# Mutations in a minibinder against a DUF1499 domain-containing protein

The target was a DUF1499 domain-containing protein from Bacteriovoracales.

Target sequence: MKRLARLSVIIAILLTTASCSKEFLIQESSSLDNFTCPSIDNCLSSKEKKASSSYIMPFKMLGATPEENIEKIASVIRKIGGYQIERNEVYLKATNEEVQLEFIFNEAAKQIEVRSQVLKQSFFSYNQGRKDIEAVRFNFFQGNF

Starting minibinder sequence: MKMILEMDEDEHMEPMFAAYDIVKELLKEAGGGGASNLQVIAIATDVVYAINDIYEKYLEENQ

Structure prediction before any mutation:
């Protein structure tokens, strides 16, 4: 029946559109001086004001040196999997299709600053930027006693 | 006047570890014994942040 065939096509279209997602522009950065959020819509940063909805707590250092802390974050992210990692001794960027996570060591404050920017948000990926940072934090501190 | 919940790392992580254990056990009882650690952490994060937000609003309203 033609009505059933049309319904099948409509259902198939709806299923493909339901997988569509919102894309965001993000800032790529490797500098502590430029680590706040360029937009409040898709970003969290430890360099935001604590009263801001874009604030997320930095990580206190666990290793004695910047590189020890950055290497531990890299190890955690590799265990989680699914990220492309780009790093040096004081900075790490981890990117997948949905989020970009950034970690930079702040010598003056003796802490690791974090920023999360959502590149792509699907209907079912609620608050993914925060969840991904907190998953890294959870594993970063869990294995250290 | 806006009240901000000031926490050090231990004050943040204690509730996170507790919420993780609770959520993991609840998912096991609901027949979800295959839930990944990432799934459990994601739910625990939502719980902890929701509780913190409620508490901050309470402090704001009572200051």
């Amino acid at each position: 029946m033609k009505r059933l065939a049309r319904l099948s096509v409509i259902i198939a279209i709806l299923l493909t559109t339901a997988s569509c997602s919102k894309e965001f522009l993000i800032q790529e950065s490797s500098s502590l001086d430029n680590f706040t959020c360029p937009s409040i819509d898709n970003c969290l940063s430890s360099k935001e004001k604590k009263a801001s909805s874009s604030y997320i707590m930095p990580f206190k250092m666990l290793g004695a040196t910047p590189e020890e802390n950055i290497e531990k974050i890299a190890s955690v992210i590799r265990k989680i999997g699914g990220y492309q990692i780009e790093r040096n001794e004081v900075y790490l960027k981890a990117t997948n299709e949905e989020v970009q996570l950034e970690f930079i060591f702040n010598e003056a404050a003796k802490q690791i600053e974090v920023r999360s920017q959502v590149l792509k948000q699907s209907f079912f990926s609620y608050n993914q930027g925060r969840k991904d940072i907190e998953a890294v934090r959870f594993n970063f501190f869990q294995g250290n006693f | 006047m806006k009240m901000i919940l000031e926490m050090d790392e231990d004050e943040h992580m204690e509730p996170m570890f507790a919420a993780y254990d609770i959520v993991k056990e609840l998912l096991k009882e609901a027949g979800g014994g295959g839930a990944s650690n990432l799934q459990v952490i994601a739910i625990a994060t939502d719980v902890v942040y929701a509780i913190n937000d409620i508490y901050e609003k309470y402090l704001e309203e009572n200051q």

Every structure and effect reported here was computed rather than measured.

## S36T

The first candidate carried S36T, in a binder loop where Ser36 had no lasting contact with the target. The mutation made predicted binding essentially no different. Thr36 also stayed clear of the target, which probably explained why its extra methyl group mattered so little. The starting design remained the running best.

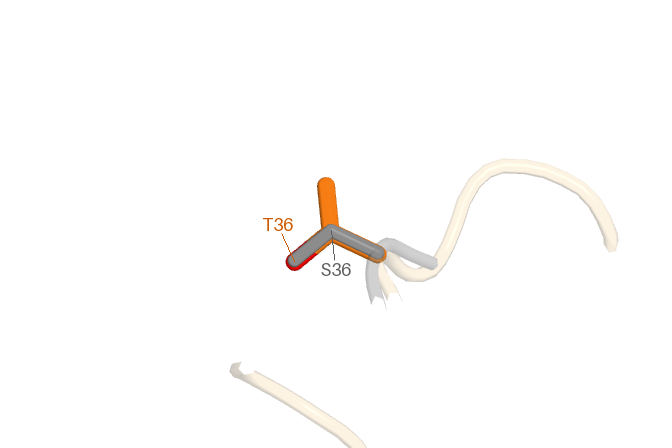
S36T, with the old side chain in gray and the new one in orange; target residues, blue in these close-ups, are too distant to appear. Each close-up shows one of several predicted models, with close polar atoms joined by dashes; the discussion ignores those that don't recur across predictions.

## E9D

E9D shortened an acidic side chain in the binder's first helix. Glu9 had packed against the target's Lys60 and Phe141, hydrogen-bonded to the Lys60 backbone and formed a salt bridge with Arg137. The mutation amounted to a loss for predicted binding and was dropped. Asp9 kept all these interactions and also touched Phe59, so the contacts alone did not explain the result.

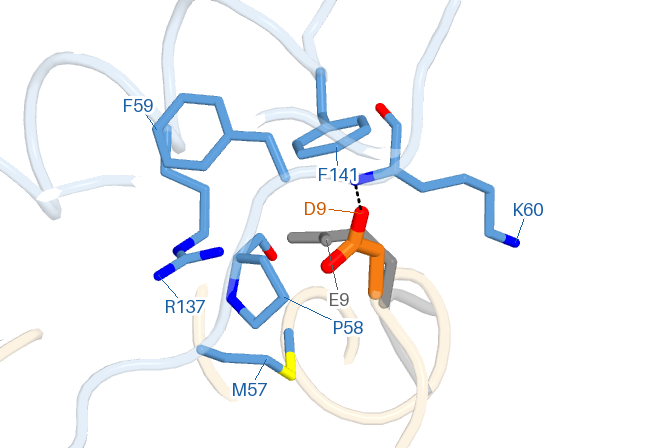
E9D among the target's Met57, Phe59, Lys60, Arg137 and Phe141.

## Y49L

In the binder's second helix, Tyr49 both packed against and hydrogen-bonded to the target's Arg130 and Glu134. With Y49L, the binder was predicted to hold the target far more loosely, and the candidate was discarded. No reliable bound arrangement emerged. Leucine has neither the reach nor the polar tip of tyrosine and was probably a poor partner for two charged residues.

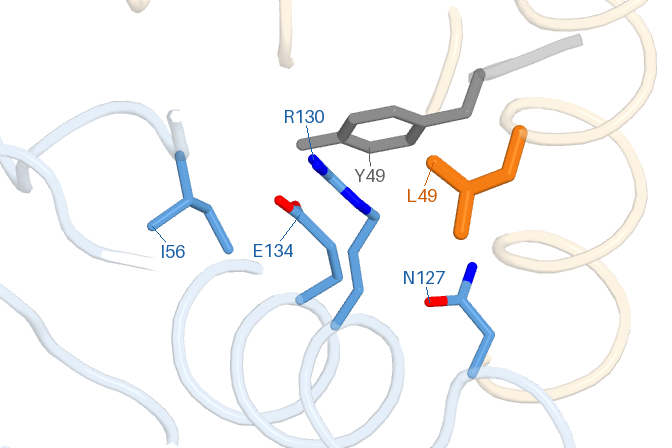
Y49L near the target's Ile56, Asn127, Arg130 and Glu134.

## D46Q

D46Q replaced Asp46, a second-helix residue that formed a salt bridge with the target's Lys131. This left the binder predicted to bind much less tightly, and Asp46 was retained. The modelled complex was too uncertain to assign contacts. Glutamine can hydrogen-bond but is longer and uncharged, so loss of the charge pair was a likely cause.

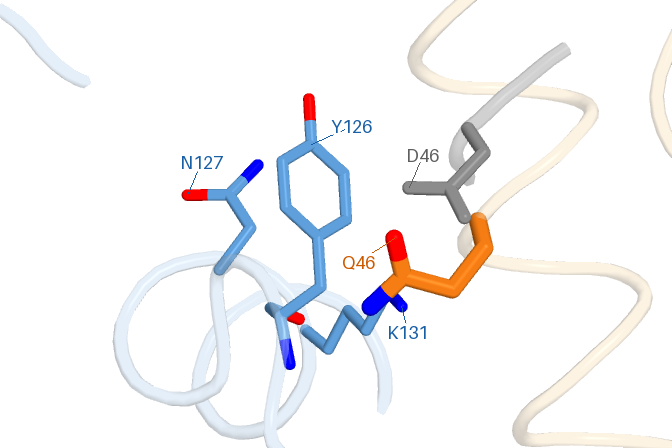
D46Q laid onto the earlier design's pose, beside the target's Tyr126, Asn127 and Lys131.

## F17W

F17W enlarged an aromatic residue in the first helix, where Phe17 lay against the target's Phe138, Phe141 and Gln142. Its effect on predicted binding, judged against the running best, was a reduction, and it was not kept. The candidate could not be placed on the target with confidence. The larger indole may have fitted poorly against the two target rings.

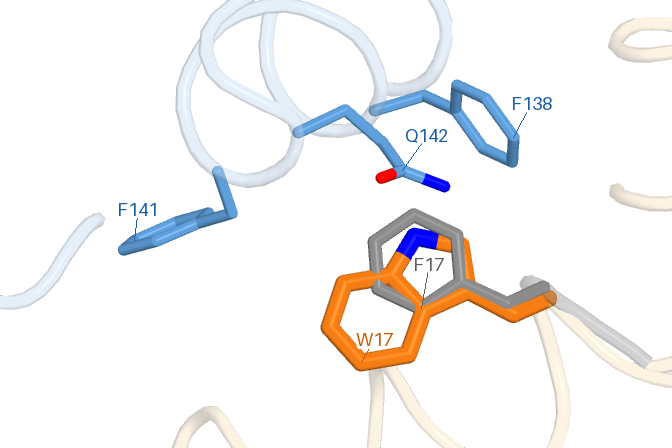
F17W with the target's Phe138, Phe141 and Gln142.

## E9S

E9S put a small, neutral residue in place of the binder's Glu9, the partner of the target's Lys60, Arg137 and Phe141. It made predicted binding weaker and was set aside. The pose was uncertain, but serine cannot form a salt bridge with Arg137. Together with E9D, this suggested that the site favored glutamate's length as well as its charge.

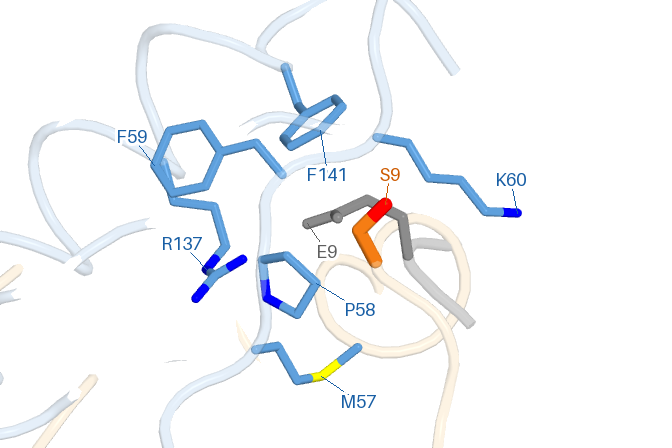
E9S among the target's Met57, Lys60, Arg137 and Phe141.

## N37K

N37K lengthened Asn37, a second-helix residue with no persistent target contact, and added a positive charge. The mutation was a gain for predicted binding, and this candidate became the running best. Lys37 packed against the target's Phe138 and hydrogen-bonded to Asn139 and Gln142. Lysine probably suited the site because its methylene chain could lie along the ring while its amino group reached the two amides.

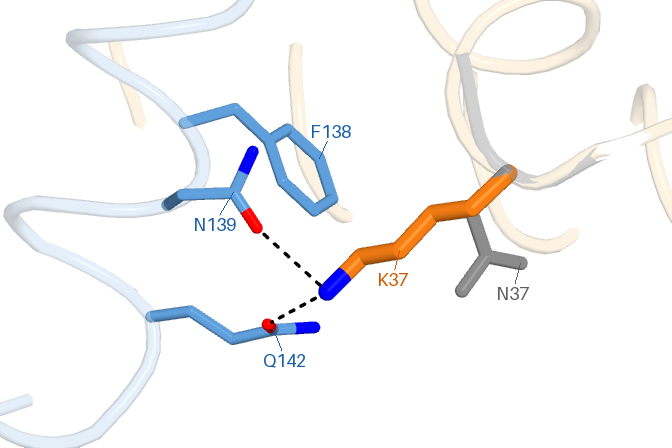
N37K beside the target's Phe138, Asn139 and Gln142.

## I41M

On the running best, which now carried Lys37, I41M altered a second-helix residue packed against the target's Ala135 and Phe138. The candidate was predicted to bind more loosely and was not pursued. Met41 touched the same two residues, so no lost contact accounted for the decline. Compact, branched isoleucine may simply have filled the space better than flexible methionine.

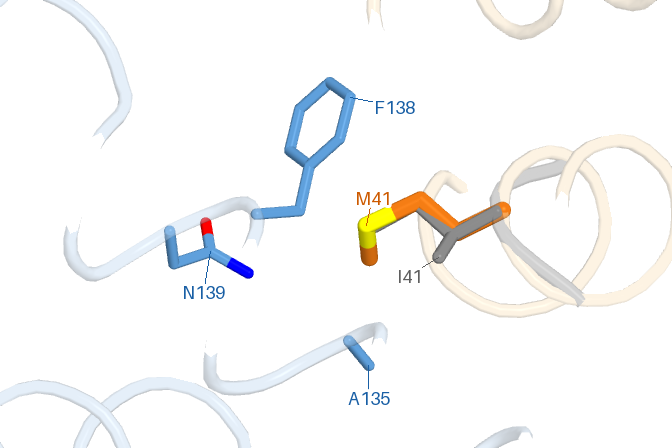
I41M, with the old binder laid onto the new pose, near the target's Ala135, Phe138 and Asn139.

## Y49F

Y49F removed only the hydroxyl of the binder's Tyr49, the residue hydrogen-bonded to the target's Arg130 and Glu134. It left the binder with a far weaker predicted hold on the target and was rejected. No dependable pose was obtained. Because the ring was preserved, the result pointed to the hydroxyl and its hydrogen bonds as a major part of tyrosine's contribution.

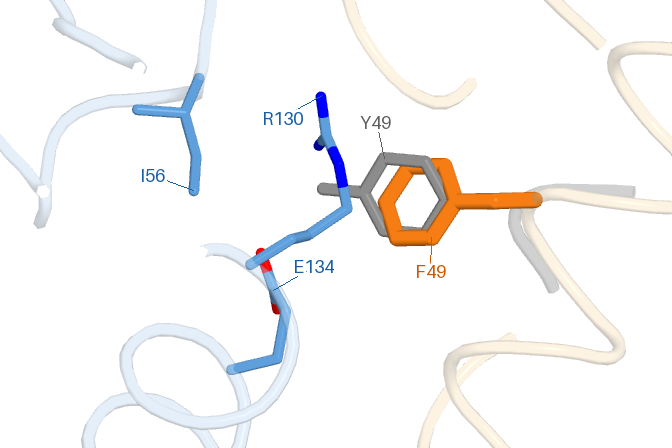
Y49F next to the target's Ile56, Arg130 and Glu134.

## I41F

I41F introduced an aromatic ring where the binder's Ile41 met the target's Ala135 and Phe138. Relative to the running best, the effect was a large reduction in predicted binding, and Ile41 stayed. The bound arrangement was unreliable. Since methionine had cost less, the space probably had little tolerance for a change of shape, particularly to a broad, rigid ring.

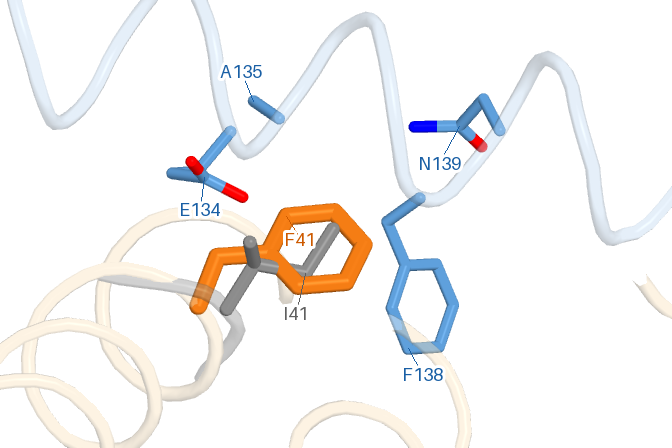
I41F with the target's Glu134, Ala135, Phe138 and Asn139.

## Y49W

Y49W offered the target's Arg130 and Glu134 a larger ring in place of their hydrogen-bonding partner, the binder's Tyr49. It made predicted binding much weaker and was not carried forward. Again, the complex could not be modelled with confidence. The indole nitrogen can donate a hydrogen bond, but it sits elsewhere than the tyrosine hydroxyl and presumably could not substitute for it.

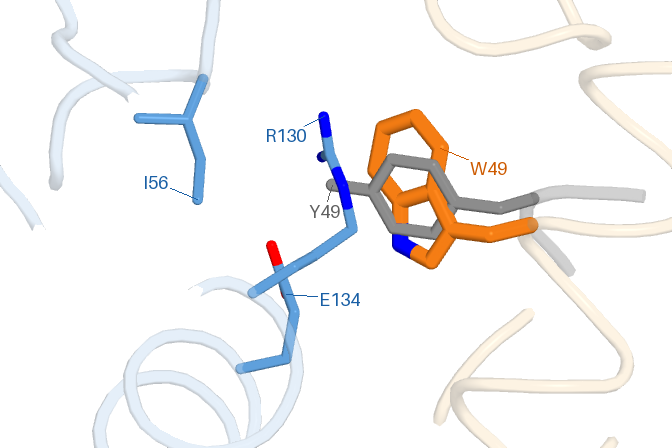
Y49W next to the target's Ile56, Arg130 and Glu134.

## A42I

A42I added bulk to the second helix, where Ala42 rested against the target's Lys131. This represented a large loss for predicted binding, so alanine was kept. Without a trustworthy pose, the cause remained uncertain. A branched side chain may have crowded Lys131, perhaps also disturbing its salt bridge with the binder's Asp46 one helical turn away.

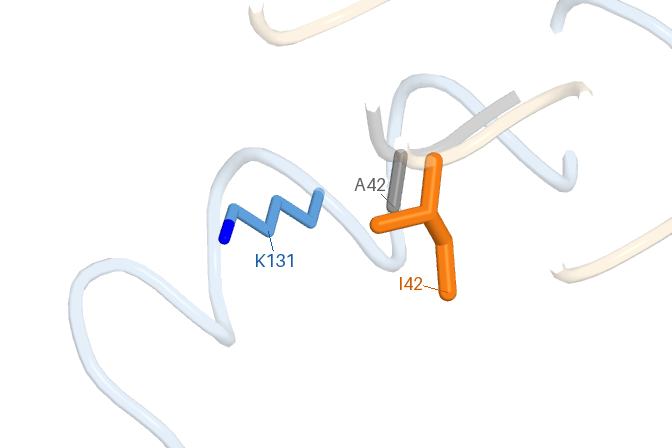
A42I beside the target's Lys131.

## E9M

E9M exchanged the binder's Glu9 for a long, nonpolar residue. In the running best, Glu9 packed against the target's Met57, Lys60 and Phe141 and kept its polar links to the Lys60 backbone and Arg137. The candidate was predicted to bind more loosely and was dropped. Met9 found no stable partner, and the binder's Ile4 lost contact with the target's Ala51. Length without a carboxylate appeared insufficient.

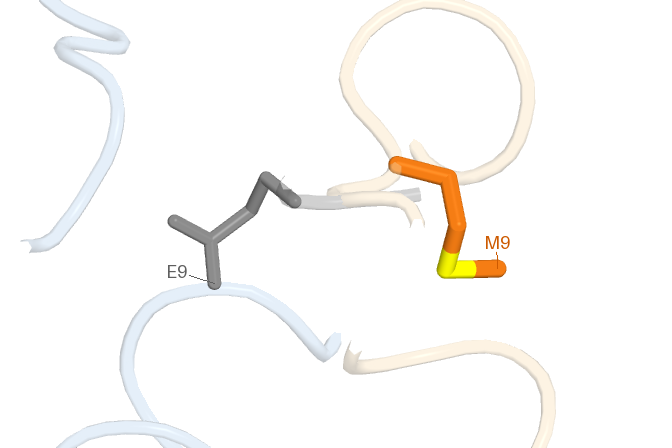
E9M, with the old binder laid onto the new pose and no target residue close enough to be drawn.

## D8A

D8A trimmed Asp8, a loop residue just before the binder's first helix that only grazed the target's Met57. It left the binder predicted to bind less tightly and was not adopted. Ala8 had no consistent target contact, Glu9 lost both its packing and its backbone hydrogen bond with the target's Lys60, and Ile4 parted from Ala51. Asp8 may therefore have acted indirectly, steadying the start of the helix and positioning Glu9.

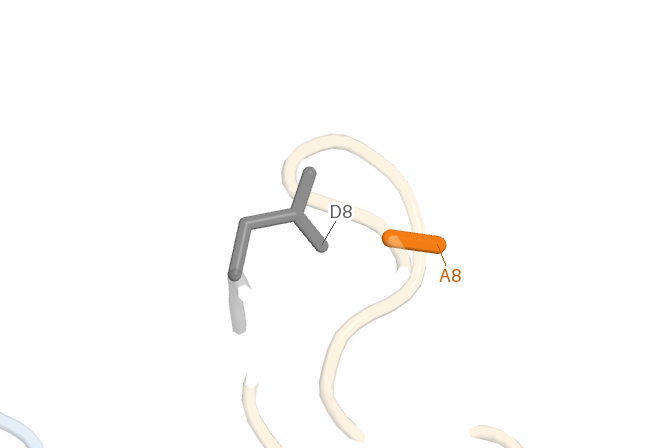
D8A, with the old binder laid onto the new pose and no target residue near enough to appear.

## Y49Q

Y49Q substituted a flexible amide for the binder's Tyr49, which had been bonded to the target's Arg130 and Glu134. Against the running best, predicted binding was reduced, and tyrosine was retained. Gln49 merely brushed Arg130, and the binder's Met13 lost its packing against the target's Phe141. The penalty was smaller than with leucine, phenylalanine or tryptophan, perhaps because a polar side chain was better tolerated among charges, but glutamine reproduced neither hydrogen bond.

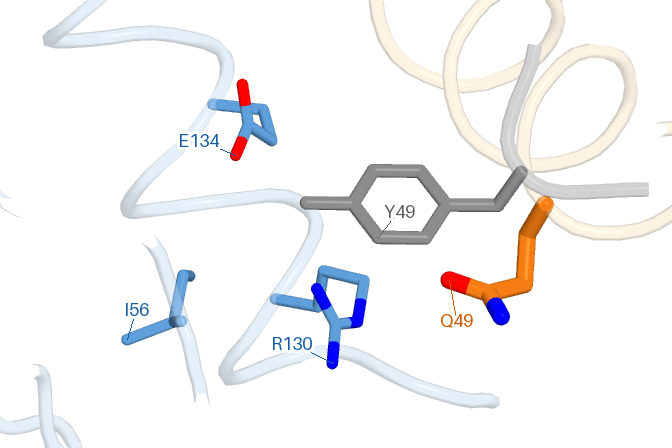
Y49Q next to the target's Ile56, Arg130 and Glu134.

## H12F

H12F changed the ring of His12, a first-helix residue that packed against the target's Met57 and Arg137 and hydrogen-bonded to Glu134. It made predicted binding much stronger, and the candidate became the running best. Phe12 gave up the hydrogen bond but packed against all three residues. The binder's Glu9 gained packing with Arg137, while Ile4 lost its contact with Ala51. The larger, nonpolar ring probably covered the methionine and the hydrocarbon portions of the charged side chains well enough to outweigh the lost bond.

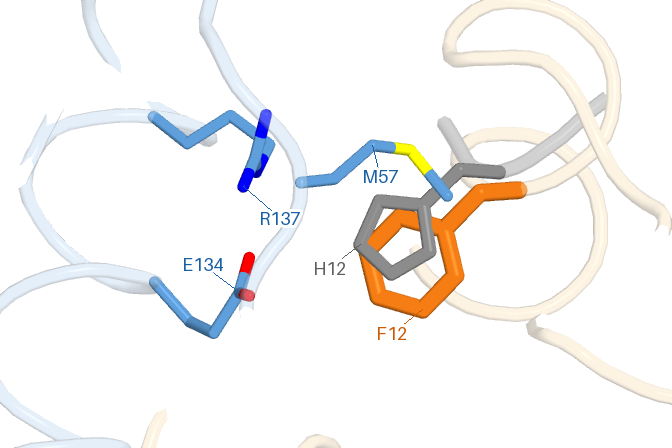
H12F among the target's Met57, Glu134 and Arg137.

## D8T

D8T was made on the running best carrying Phe12 and Lys37, in which the binder's Asp8 made only glancing contact with the target's Met57. The mutation was essentially neutral for predicted binding and was not kept. Thr8 touched Met57 just as lightly. Threonine, like aspartate but unlike alanine, can cap a helix through a side-chain oxygen, which might explain its tolerance, although D8A had been tested before Phe12 was present.

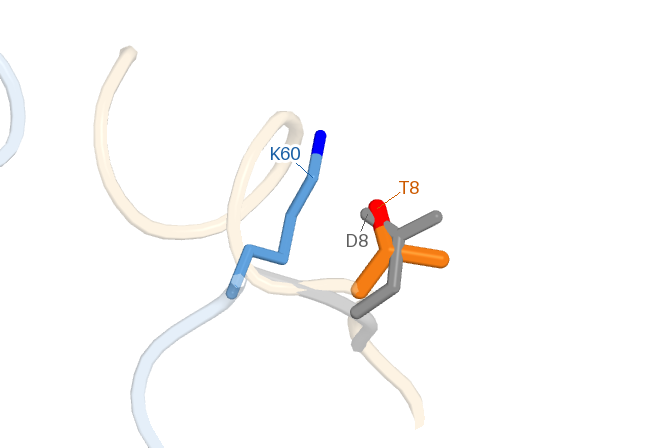
D8T near the target's Lys60.

## The resulting design

The best design overall combined N37K and H12F. It had a confidently modelled interface and was predicted to bind far better than the starting design.

Final sequence: MKMILEMDEDEFMEPMFAAYDIVKELLKEAGGGGASKLQVIAIATDVVYAINDIYEKYLEENQ

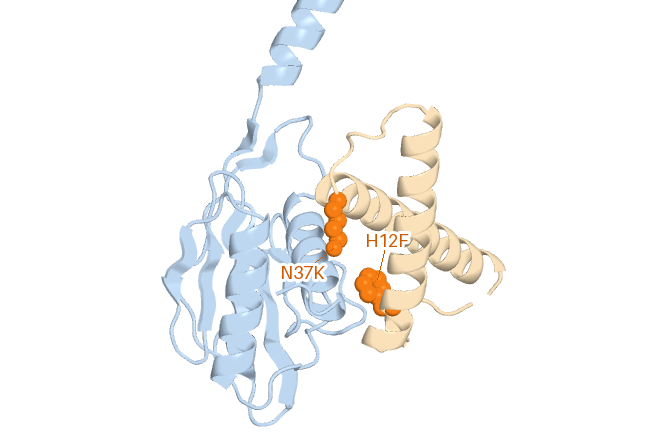
The final complex, with the target in pale blue, the binder in pale orange and the side chains that differ from the start as orange spheres.

## What the predictions favored against this target

The predictions favored close nonpolar packing around the target's Phe138 and Phe141, supported by precisely placed polar groups. The binder's Met13, Phe17, Tyr20 and Ile41 covered this surface, although positions 13 and 20 were never varied. The gains came from phenylalanine at binder position 12, against the target's Met57, Glu134 and Arg137, and from lysine at position 37, reaching across Phe138 to Asn139 and Gln142.

Three polar binder residues were preferred to every replacement tried: Tyr49, whose hydroxyl appeared to engage the target's Arg130 and Glu134; Asp46, paired with Lys131; and Glu9, linking Arg137 and the Lys60 backbone. The binder's Asp10 also formed a salt bridge with Lys60 but was not tested. In the binder's loops, position 8 accepted aspartate or threonine, and position 36 serine or threonine.

The predictions argued against removing the hydroxyl at position 49 or the charge at 46, shortening or neutralizing Glu9, and placing alanine at 8. They also disfavored bulkier or differently shaped side chains at 17, 41 and 42, where phenylalanine, isoleucine and alanine, respectively, appeared to fit the available space already.